The target is an AMP-binding enzyme from Gammaproteobacteria, possibly a single domain of it.

Target sequence: KIRGFRIELGEIEEQLATCKGVSDAVVIAREEESGDKRLVAYVTPQSGVTLTPSQLREQLSVRLMESMLPSAFVILDAFPLSANGKLDRKAL

Starting binder sequence: QKIFEFALEIFKNHEGLPPASMEFDEENKIDLSIKRDKDGKRYLLKIGNEEKRYTKEEVIEILRNQ

A model of the two together, with the target as the first chain:
Amino acid sequence: KIRGFRIELGEIEEQLATCKGVSDAVVIAREEESGDKRLVAYVTPQSGVTLTPSQLREQLSVRLMESMLPSAFVILDAFPLSANGKLDRKAL
Amino acid sequence: QKIFEFALEIFKNHEGLPPASMEFDEENKIDLSIKRDKDGKRYLLKIGNEEKRYTKEEVIEILRNQ
């Protein structure tokens, strides 16, 4: 189990943001009832680009250890925003 | 299963249309994939080896009953 969980999420987000066709990326750790955590990647595509979870997983697997790969990918048209116009992580 | 509850939560909770695409991989277990059609009215739902197009409401019902 990794102590610096927040630090690893930032690295995964950075790598996702570098993937071809990606506009923005956020990784959320969701806790399962078993106590295990599931990494979920939320990604928005650049204008006019169609992304698939398989393409993202492929690109990440070249750069990240298997333990850091998200087990779920969600492609959104846009991220939910708060009243301040910033990413609303609670809405994810 | 827990992945179906997560998928349902995500599928229902977004403003406007459900996500354009989502995929859940369990190590050596259930593959779950949902892809929105271009018109936004139908969704290609894949559970394991079974794949079929459904409306939004049908996807919700299917995920809820897993």

Every structure here is computed rather than measured, and so is every effect on binding, which is judged from how a structure prediction model scores the interface.

The binder's A20 sits on its first strand, where its backbone hydrogen-bonds with the backbone of the target's I75 and its small side chain packs on the same residue. The first step makes the substitution A20E in the starting design, which serves as the parent, meaning the best design so far. What does a longer, negatively charged side chain do here? Computed binding goes down, and the parent stays. E20 keeps the backbone pairing and the packing on I75, and the binder's E23 gains a hydrogen bond to the target's S54. But E20 also lies close to the target's D77, and two negative charges near each other probably cost more than the new bond returns.

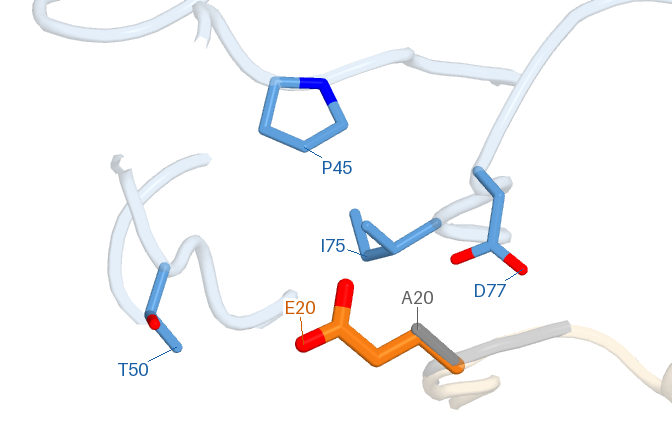
Close-up of A20E, with the old side chain in gray, the new one in orange and the target's P45, T50, I75 and D77 in blue. Throughout, dashed lines are the polar contacts of just the one model drawn; the text counts only contacts that most of the models share.

Further along the same strand, the binder's M22 packs on the target's V74, while D25 forms a salt bridge with the target's R57 and pairs backbone to backbone with S71. How does the parent respond to M22V/D25Q, which shortens one side chain and removes the charge from the other? It responds badly: the double substitution ranks far worse and is dropped. V22 still packs on V74, and Q25 still touches R57 and keeps its backbone pairing, but the salt bridge is gone, as is the packing of the binder's S21 on P53. Losing the charge pair probably hurts, though the two substitutions can't be separated here.

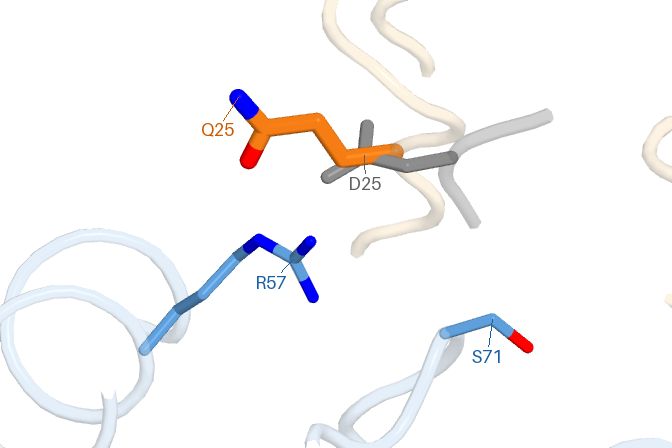
Close-up of D25Q, with the target's R57 and S71.

The binder's F24 packs on the target's A72, and R36, on the second strand, forms a salt bridge with the target's D77. Can the interface do without both, as in F24S/R36T? Computed binding falls by a large margin, so the parent is unchanged. The model no longer places either new residue with confidence, so there are no new contacts to read. Serine is small and polar where phenylalanine was greasy, and threonine has no charge to offer D77. Either loss could matter, and this step doesn't say which matters more.

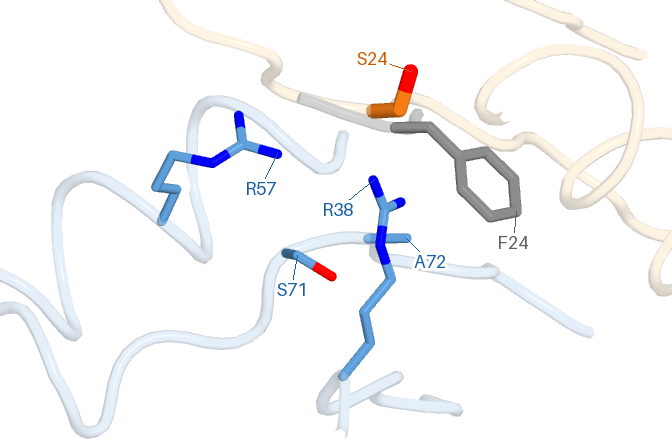
Close-up of F24S, with the target's R38, R57, S71 and A72.

Back at position 20, the parent still has alanine, paired with and packed on the target's I75. What if the side chain grows but stays greasy, as in A20I? This one ranks better, and A20I is carried forward in the new parent. I20 keeps the backbone pairing and now packs on P45, I75, L76 and D77. The wider hydrophobic contact is the likely reason. It comes even though D25's salt bridge with R57 disappears from the model; in this parent it is E23 that pairs with R57.

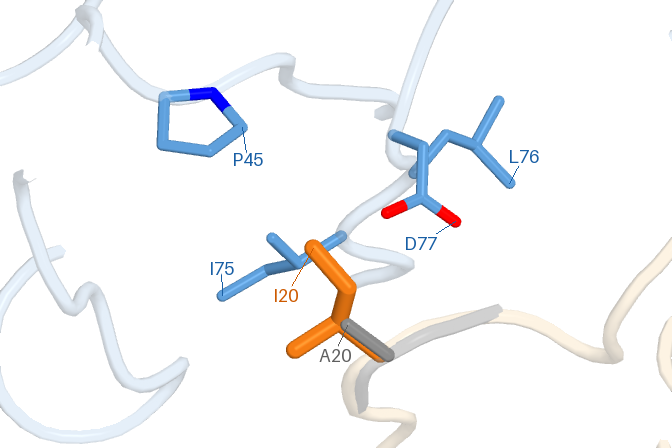
Close-up of A20I, with the target's P45, I75, L76 and D77.

Just before that strand, in a loop, the binder's P19 packs on the target's V74 and L76. Does P19G, which takes away the side chain, leave the neighborhood intact? It doesn't, and the substitution ranks far worse than the parent, which stays. G19 makes only faint contact with I75, L76 and D77. The disturbance spreads along the binder: I10 shifts from V74 to R30, H14 from L76 to Y42, and E9 loses its salt bridge with R30. Glycine has no side chain with which to cover a hydrophobic patch, which probably accounts for part of the drop.

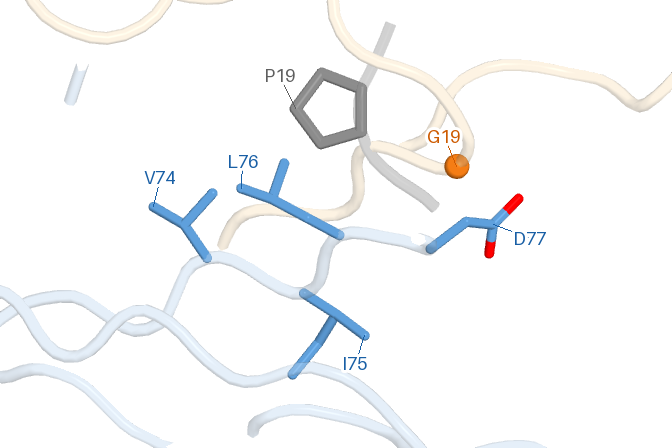
Close-up of P19G, with the target's V74, I75, L76 and D77.

The binder's E23 packs on the target's P53, forms a salt bridge with R57, and pairs backbone to backbone with F73. E23R reverses its charge. Is a hydrogen-bonding arginine an acceptable replacement? By the computed ranking it is far worse, and the parent keeps its glutamate. R23 still packs on P53, keeps the backbone pairing and gains a hydrogen bond to S54, while D25 takes up the salt bridge with R57. Meanwhile I10 leaves V74 for R30, H14 leaves L76 for Y42, and P19 loses L76. A positive side chain can't pair with the positive R57, a plausible source of the trouble.

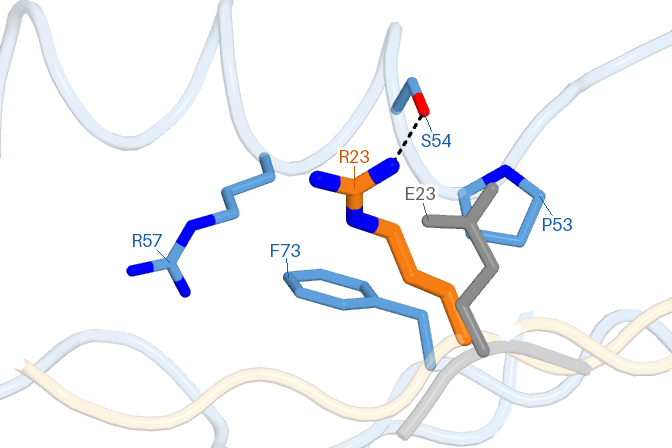
Close-up of E23R, with the target's P53, S54, R57 and F73.

Suppose position 23 has no charge at all. E23V, made in the same parent, swaps the glutamate that touches P53, R57 and F73 for a small greasy residue; is neutrality easier to accept than a reversed charge? Computed binding again drops a long way, and the parent stands. V23 packs on P53 and keeps its backbone pairing with F73, and D25 again bridges to R57. Lost are E9's salt bridge with R30 and the packing of H14 and P19 on L76. Like arginine, valine lacks the negative charge that glutamate offers R57, so that charge may be what counts.

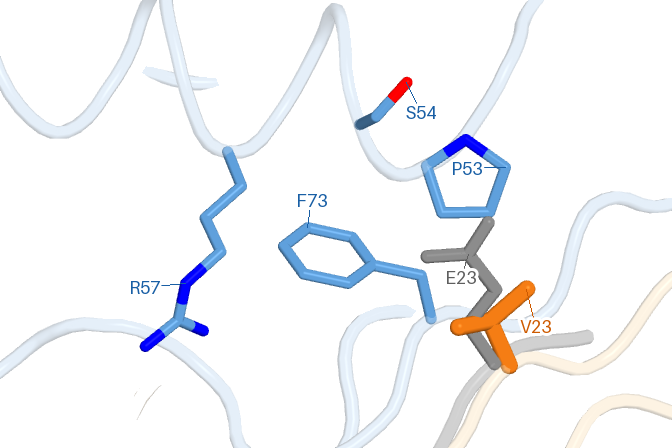
Close-up of E23V, with the target's P53, S54, R57 and F73.

Would a large aromatic side chain do better at 23, with the positive charge at 36 kept in another form? E23F/R36K replaces the glutamate that bridges to R57 and the arginine that bridges to D77. The pair ranks far worse, and neither substitution is kept. The model gives no reliable placement for F23 or K36, so the contacts can't explain the result. Phenylalanine, too, lacks a negative charge for R57, but with both residues changed, the blame can't be assigned.

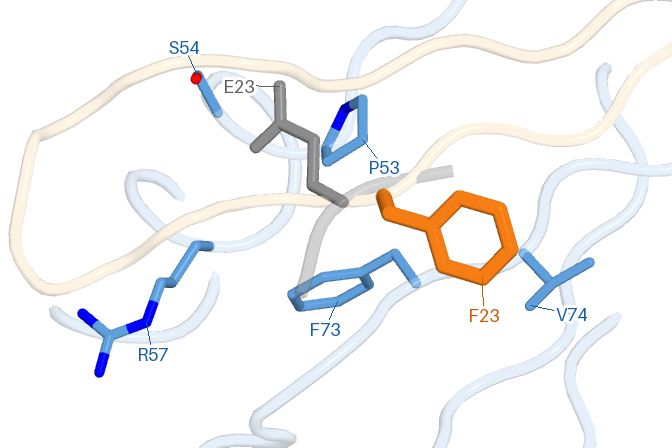
Close-up of E23F, with the target's P53, S54, R57, F73 and V74.

Now R36 is changed by itself. In the parent it forms a salt bridge with the target's D77; can tyrosine, large and partly polar, stand in for it as R36Y? Computed binding goes down sharply, and arginine remains in the parent. Y36 isn't positioned with any certainty, so its contacts are unknown. What is certain is that tyrosine doesn't carry the positive charge that pairs with D77, and that is the likeliest reason.

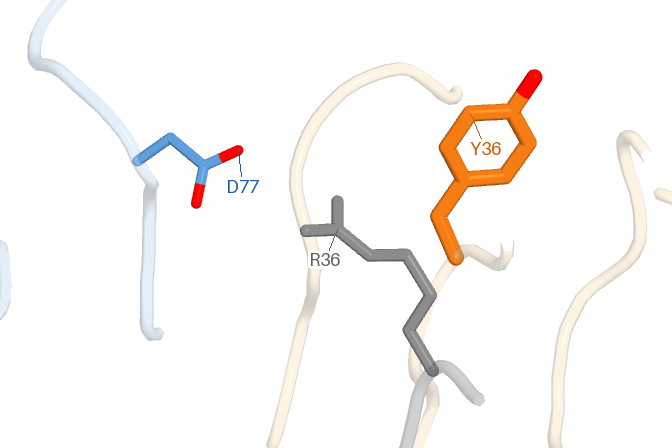
Close-up of R36Y, with the target's D77.

The binder's N28 lies in the loop after the first strand and just grazes the target's E66. With so little contact at stake, how much can N28V change? A great deal, it turns out: the substitution ranks far worse, and the parent is kept. V28 has no dependable position in the model. The slight contact with E66 is too small to explain so large a drop. One possibility is that a greasy residue suits this loop less well than a polar one, but the contacts don't show it.

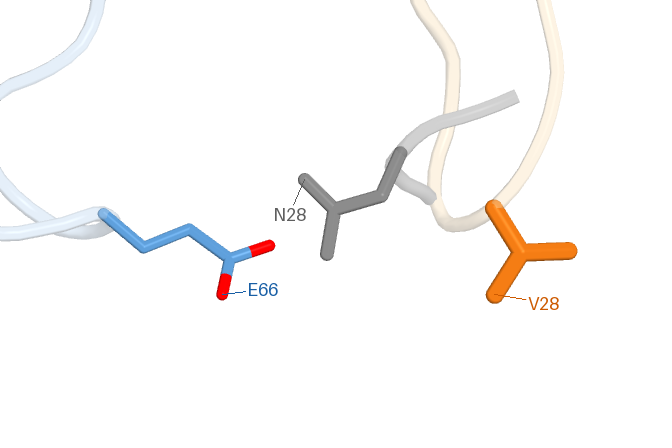
Close-up of N28V, with the target's E66.

Next come two substitutions together, L17M/D25R. L17, in a loop, has no steady contact with the target. D25 packs on S71, pairs with it backbone to backbone, and makes a hydrogen bond from its own backbone to R38. What should one expect from putting a positive residue near the target's R57? The pair ranks better, and both substitutions enter the new parent. R25 keeps both backbone bonds and packs on R57 despite the like charge, while E23 loses its salt bridge with R57. M17 still touches nothing steadily. Charge alone would argue against this gain, and the contacts don't explain it; nor can it be credited to either substitution.

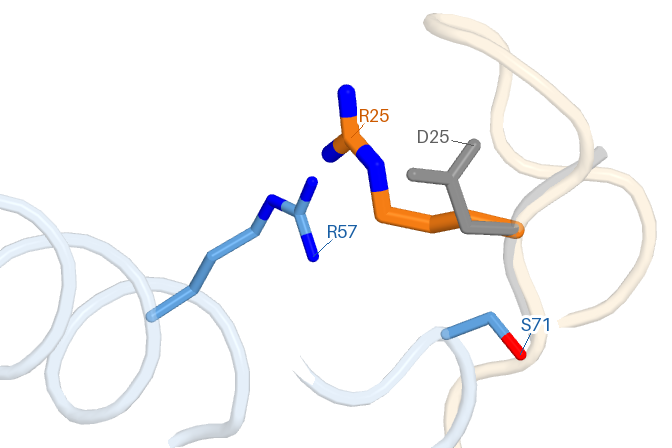
Close-up of D25R, with the target's R57 and S71.

In this new parent, S21 packs on the target's P53 and I75 and pairs with I75 through its backbone, and R36 still bridges to D77. What does S21E/R36Q do, adding a charge at one position and removing one at the other? It ranks worse, and the parent stays. E21 keeps all of S21's contacts, but Q36 has no steady contact with the target. I20 loses its packing on P45, while N13 gains a side-chain hydrogen bond to the backbone of A91. Neutral glutamine can't replace the salt bridge to D77, which fits the decline, though E21 may share in it.

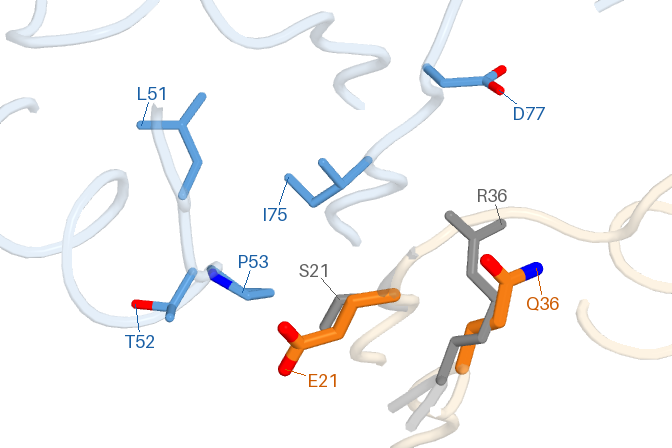
Close-up of S21E and R36Q, with the target's L51, T52, P53, I75 and D77.

The binder's F6, on the first helix, packs on the target's R30 and V40. Can it be cut back to serine while S21, which touches P53 and I75, becomes aspartate? F6S/S21D leaves computed binding about the same, so the parent isn't replaced. S6 has no steady contact, while D21 keeps those of S21. Around them, I10 gains packing on R30, M22 on V74 and F24 on R38, and I20 loses P45. The new packing may make up for the lost phenylalanine, but the two substitutions can't be weighed separately.

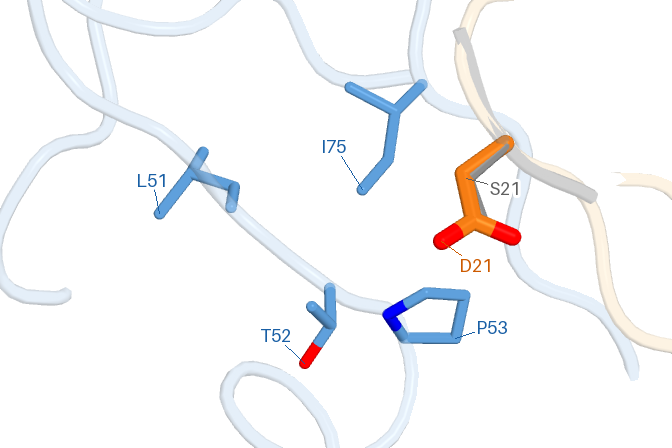
Close-up of S21D, with the target's L51, T52, P53 and I75.

The binder's K2 forms a salt bridge with the target's E33, and I20 packs on P45, I75, L76 and D77. K2R/I20F keeps the charge at one end and puts a bulkier greasy residue at the other. Is bigger better at position 20? The double substitution ranks far worse than the parent and goes no further. R2 only skims E32 and S34. F20 keeps its backbone pairing and packs on T50 and I75, but gives up P45, L76 and D77. M22 gains V74, and R25's backbone loses its bond to R38. Phenylalanine may be too large for the place isoleucine fills, yet K2R could also contribute.

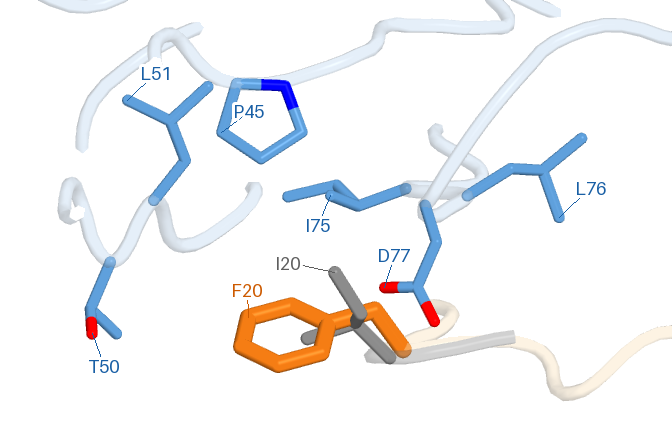
Close-up of I20F in the K2R/I20F design, with the target's P45, T50, L51, I75, L76 and D77.

What if I20F is made alone, leaving K2 and its salt bridge in place? The isoleucine it replaces has the same four packing partners and the backbone pairing with I75. Computed binding still drops heavily, and I20 stays in the parent. Here F20 packs only on L76 and loses even the backbone pairing, while H14 gains packing on L92 and M22 on V74. So I20F is enough by itself for a large loss, probably because the bulkier aromatic ring doesn't fit as isoleucine does.

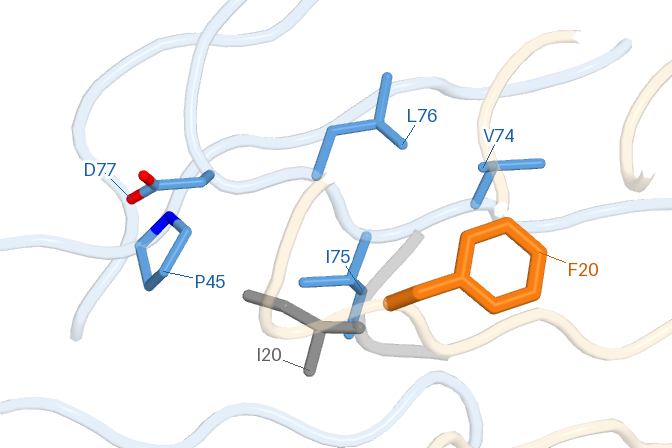
Close-up of I20F made alone, with the target's P45, V74, I75, L76 and D77.

H14 and E15 sit in the loop after the first helix, and in the parent neither has a steady contact with the target. Does H14N/E15S, trading them for smaller polar residues, register at all? It ranks about level with the parent, which is kept. N14 and S15 make no steady contact either, and the one recorded loss is R25's backbone bond to R38. Residues that touch little have little to lose, which probably explains the flat result.

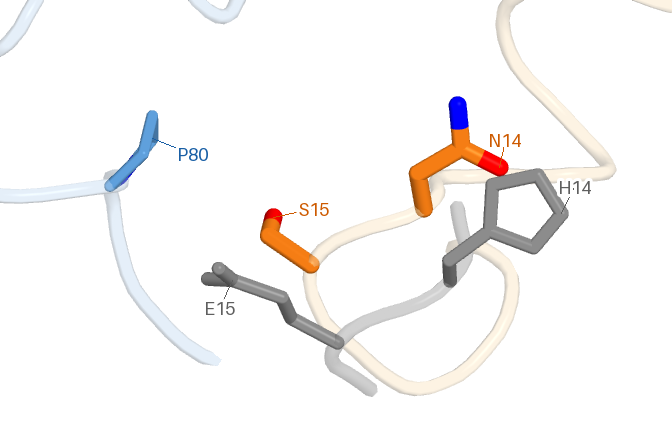
Close-up of H14N and E15S, with the target's P80.

K2 pairs with the target's E33 from the first helix. How does the parent take K2R by itself, one positive residue for another? Computed binding barely moves, and lysine stays. R2 packs on E32 and E33 and forms its salt bridge with E32 instead. With two acidic residues side by side, either positive side chain probably finds a partner. This also suggests that I20F, not K2R, accounts for most of the loss when the two are combined.

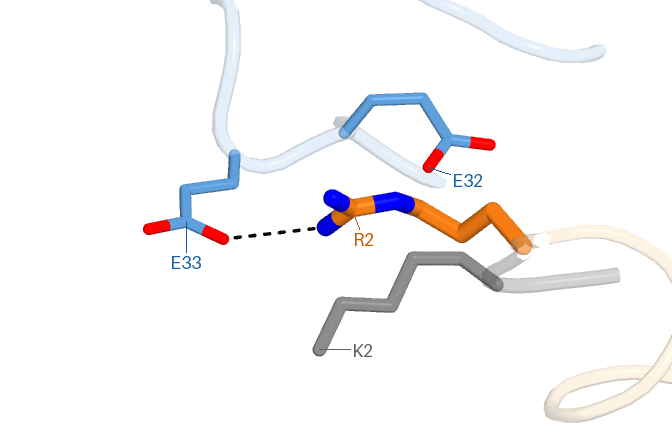
Close-up of K2R, with the target's E32 and E33.

The best design overall is therefore the parent carrying A20I, L17M and D25R, which ranks better than the starting design.

Final binder sequence: QKIFEFALEIFKNHEGMPPISMEFREENKIDLSIKRDKDGKRYLLKIGNEEKRYTKEEVIEILRNQ

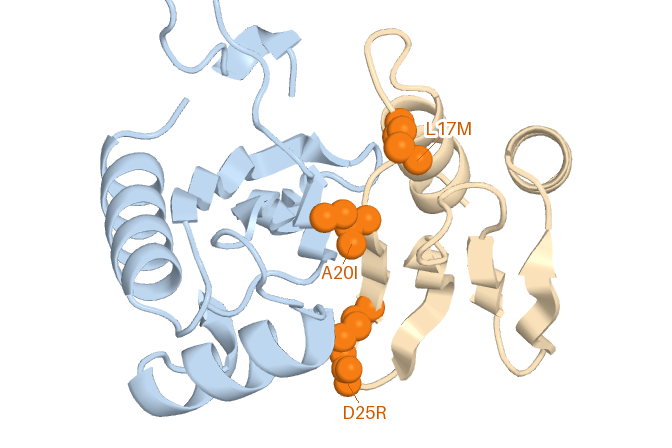
The whole final complex, with the target in pale blue, the binder in pale orange, and the side chains that differ from the start as orange spheres.

What does this target want from a binder? The predictions favor a first strand that pairs with the target's strand from S71 to I75 and places a medium-sized greasy side chain at position 20, against P45, I75 and L76. Isoleucine ranks above alanine there, while glutamate, near D77, ranks below it, and phenylalanine is far worse than isoleucine. Beside it, position 19 favors proline over glycine.

Position 23 favors glutamate: arginine and valine each cost a great deal alone. Pairing with R57 is a tempting reason, but an incomplete one, since the final model lacks that salt bridge and still ranks best. Position 25 is a caution against reasoning from charge alone. Arginine is accepted beside R57 when it arrives with L17M, whereas glutamine fails in company with M22V.

Position 36 favors arginine, facing D77. Tyrosine alone is far worse, and threonine, lysine and glutamine all appear in designs that lose ground, though always with a second change. Position 2 needs a positive charge near E32 and E33, and lysine and arginine serve about equally.

Other positions are less settled. Losing F24 coincides with a large drop, but R36 changes with it. F6 can apparently become serine when S21 becomes aspartate, and S21 may tolerate an acid. E9, I10 and E26 touch R30, V74 and R38 in the final model, but were never varied, so their importance is untested.

What to avoid, then, is a negative charge at 20 near D77, an oversized ring there, a bare glycine at 19, and the loss of glutamate at 23 or arginine at 36. N28 adds a last warning: a residue with hardly any contact can still matter greatly to the prediction.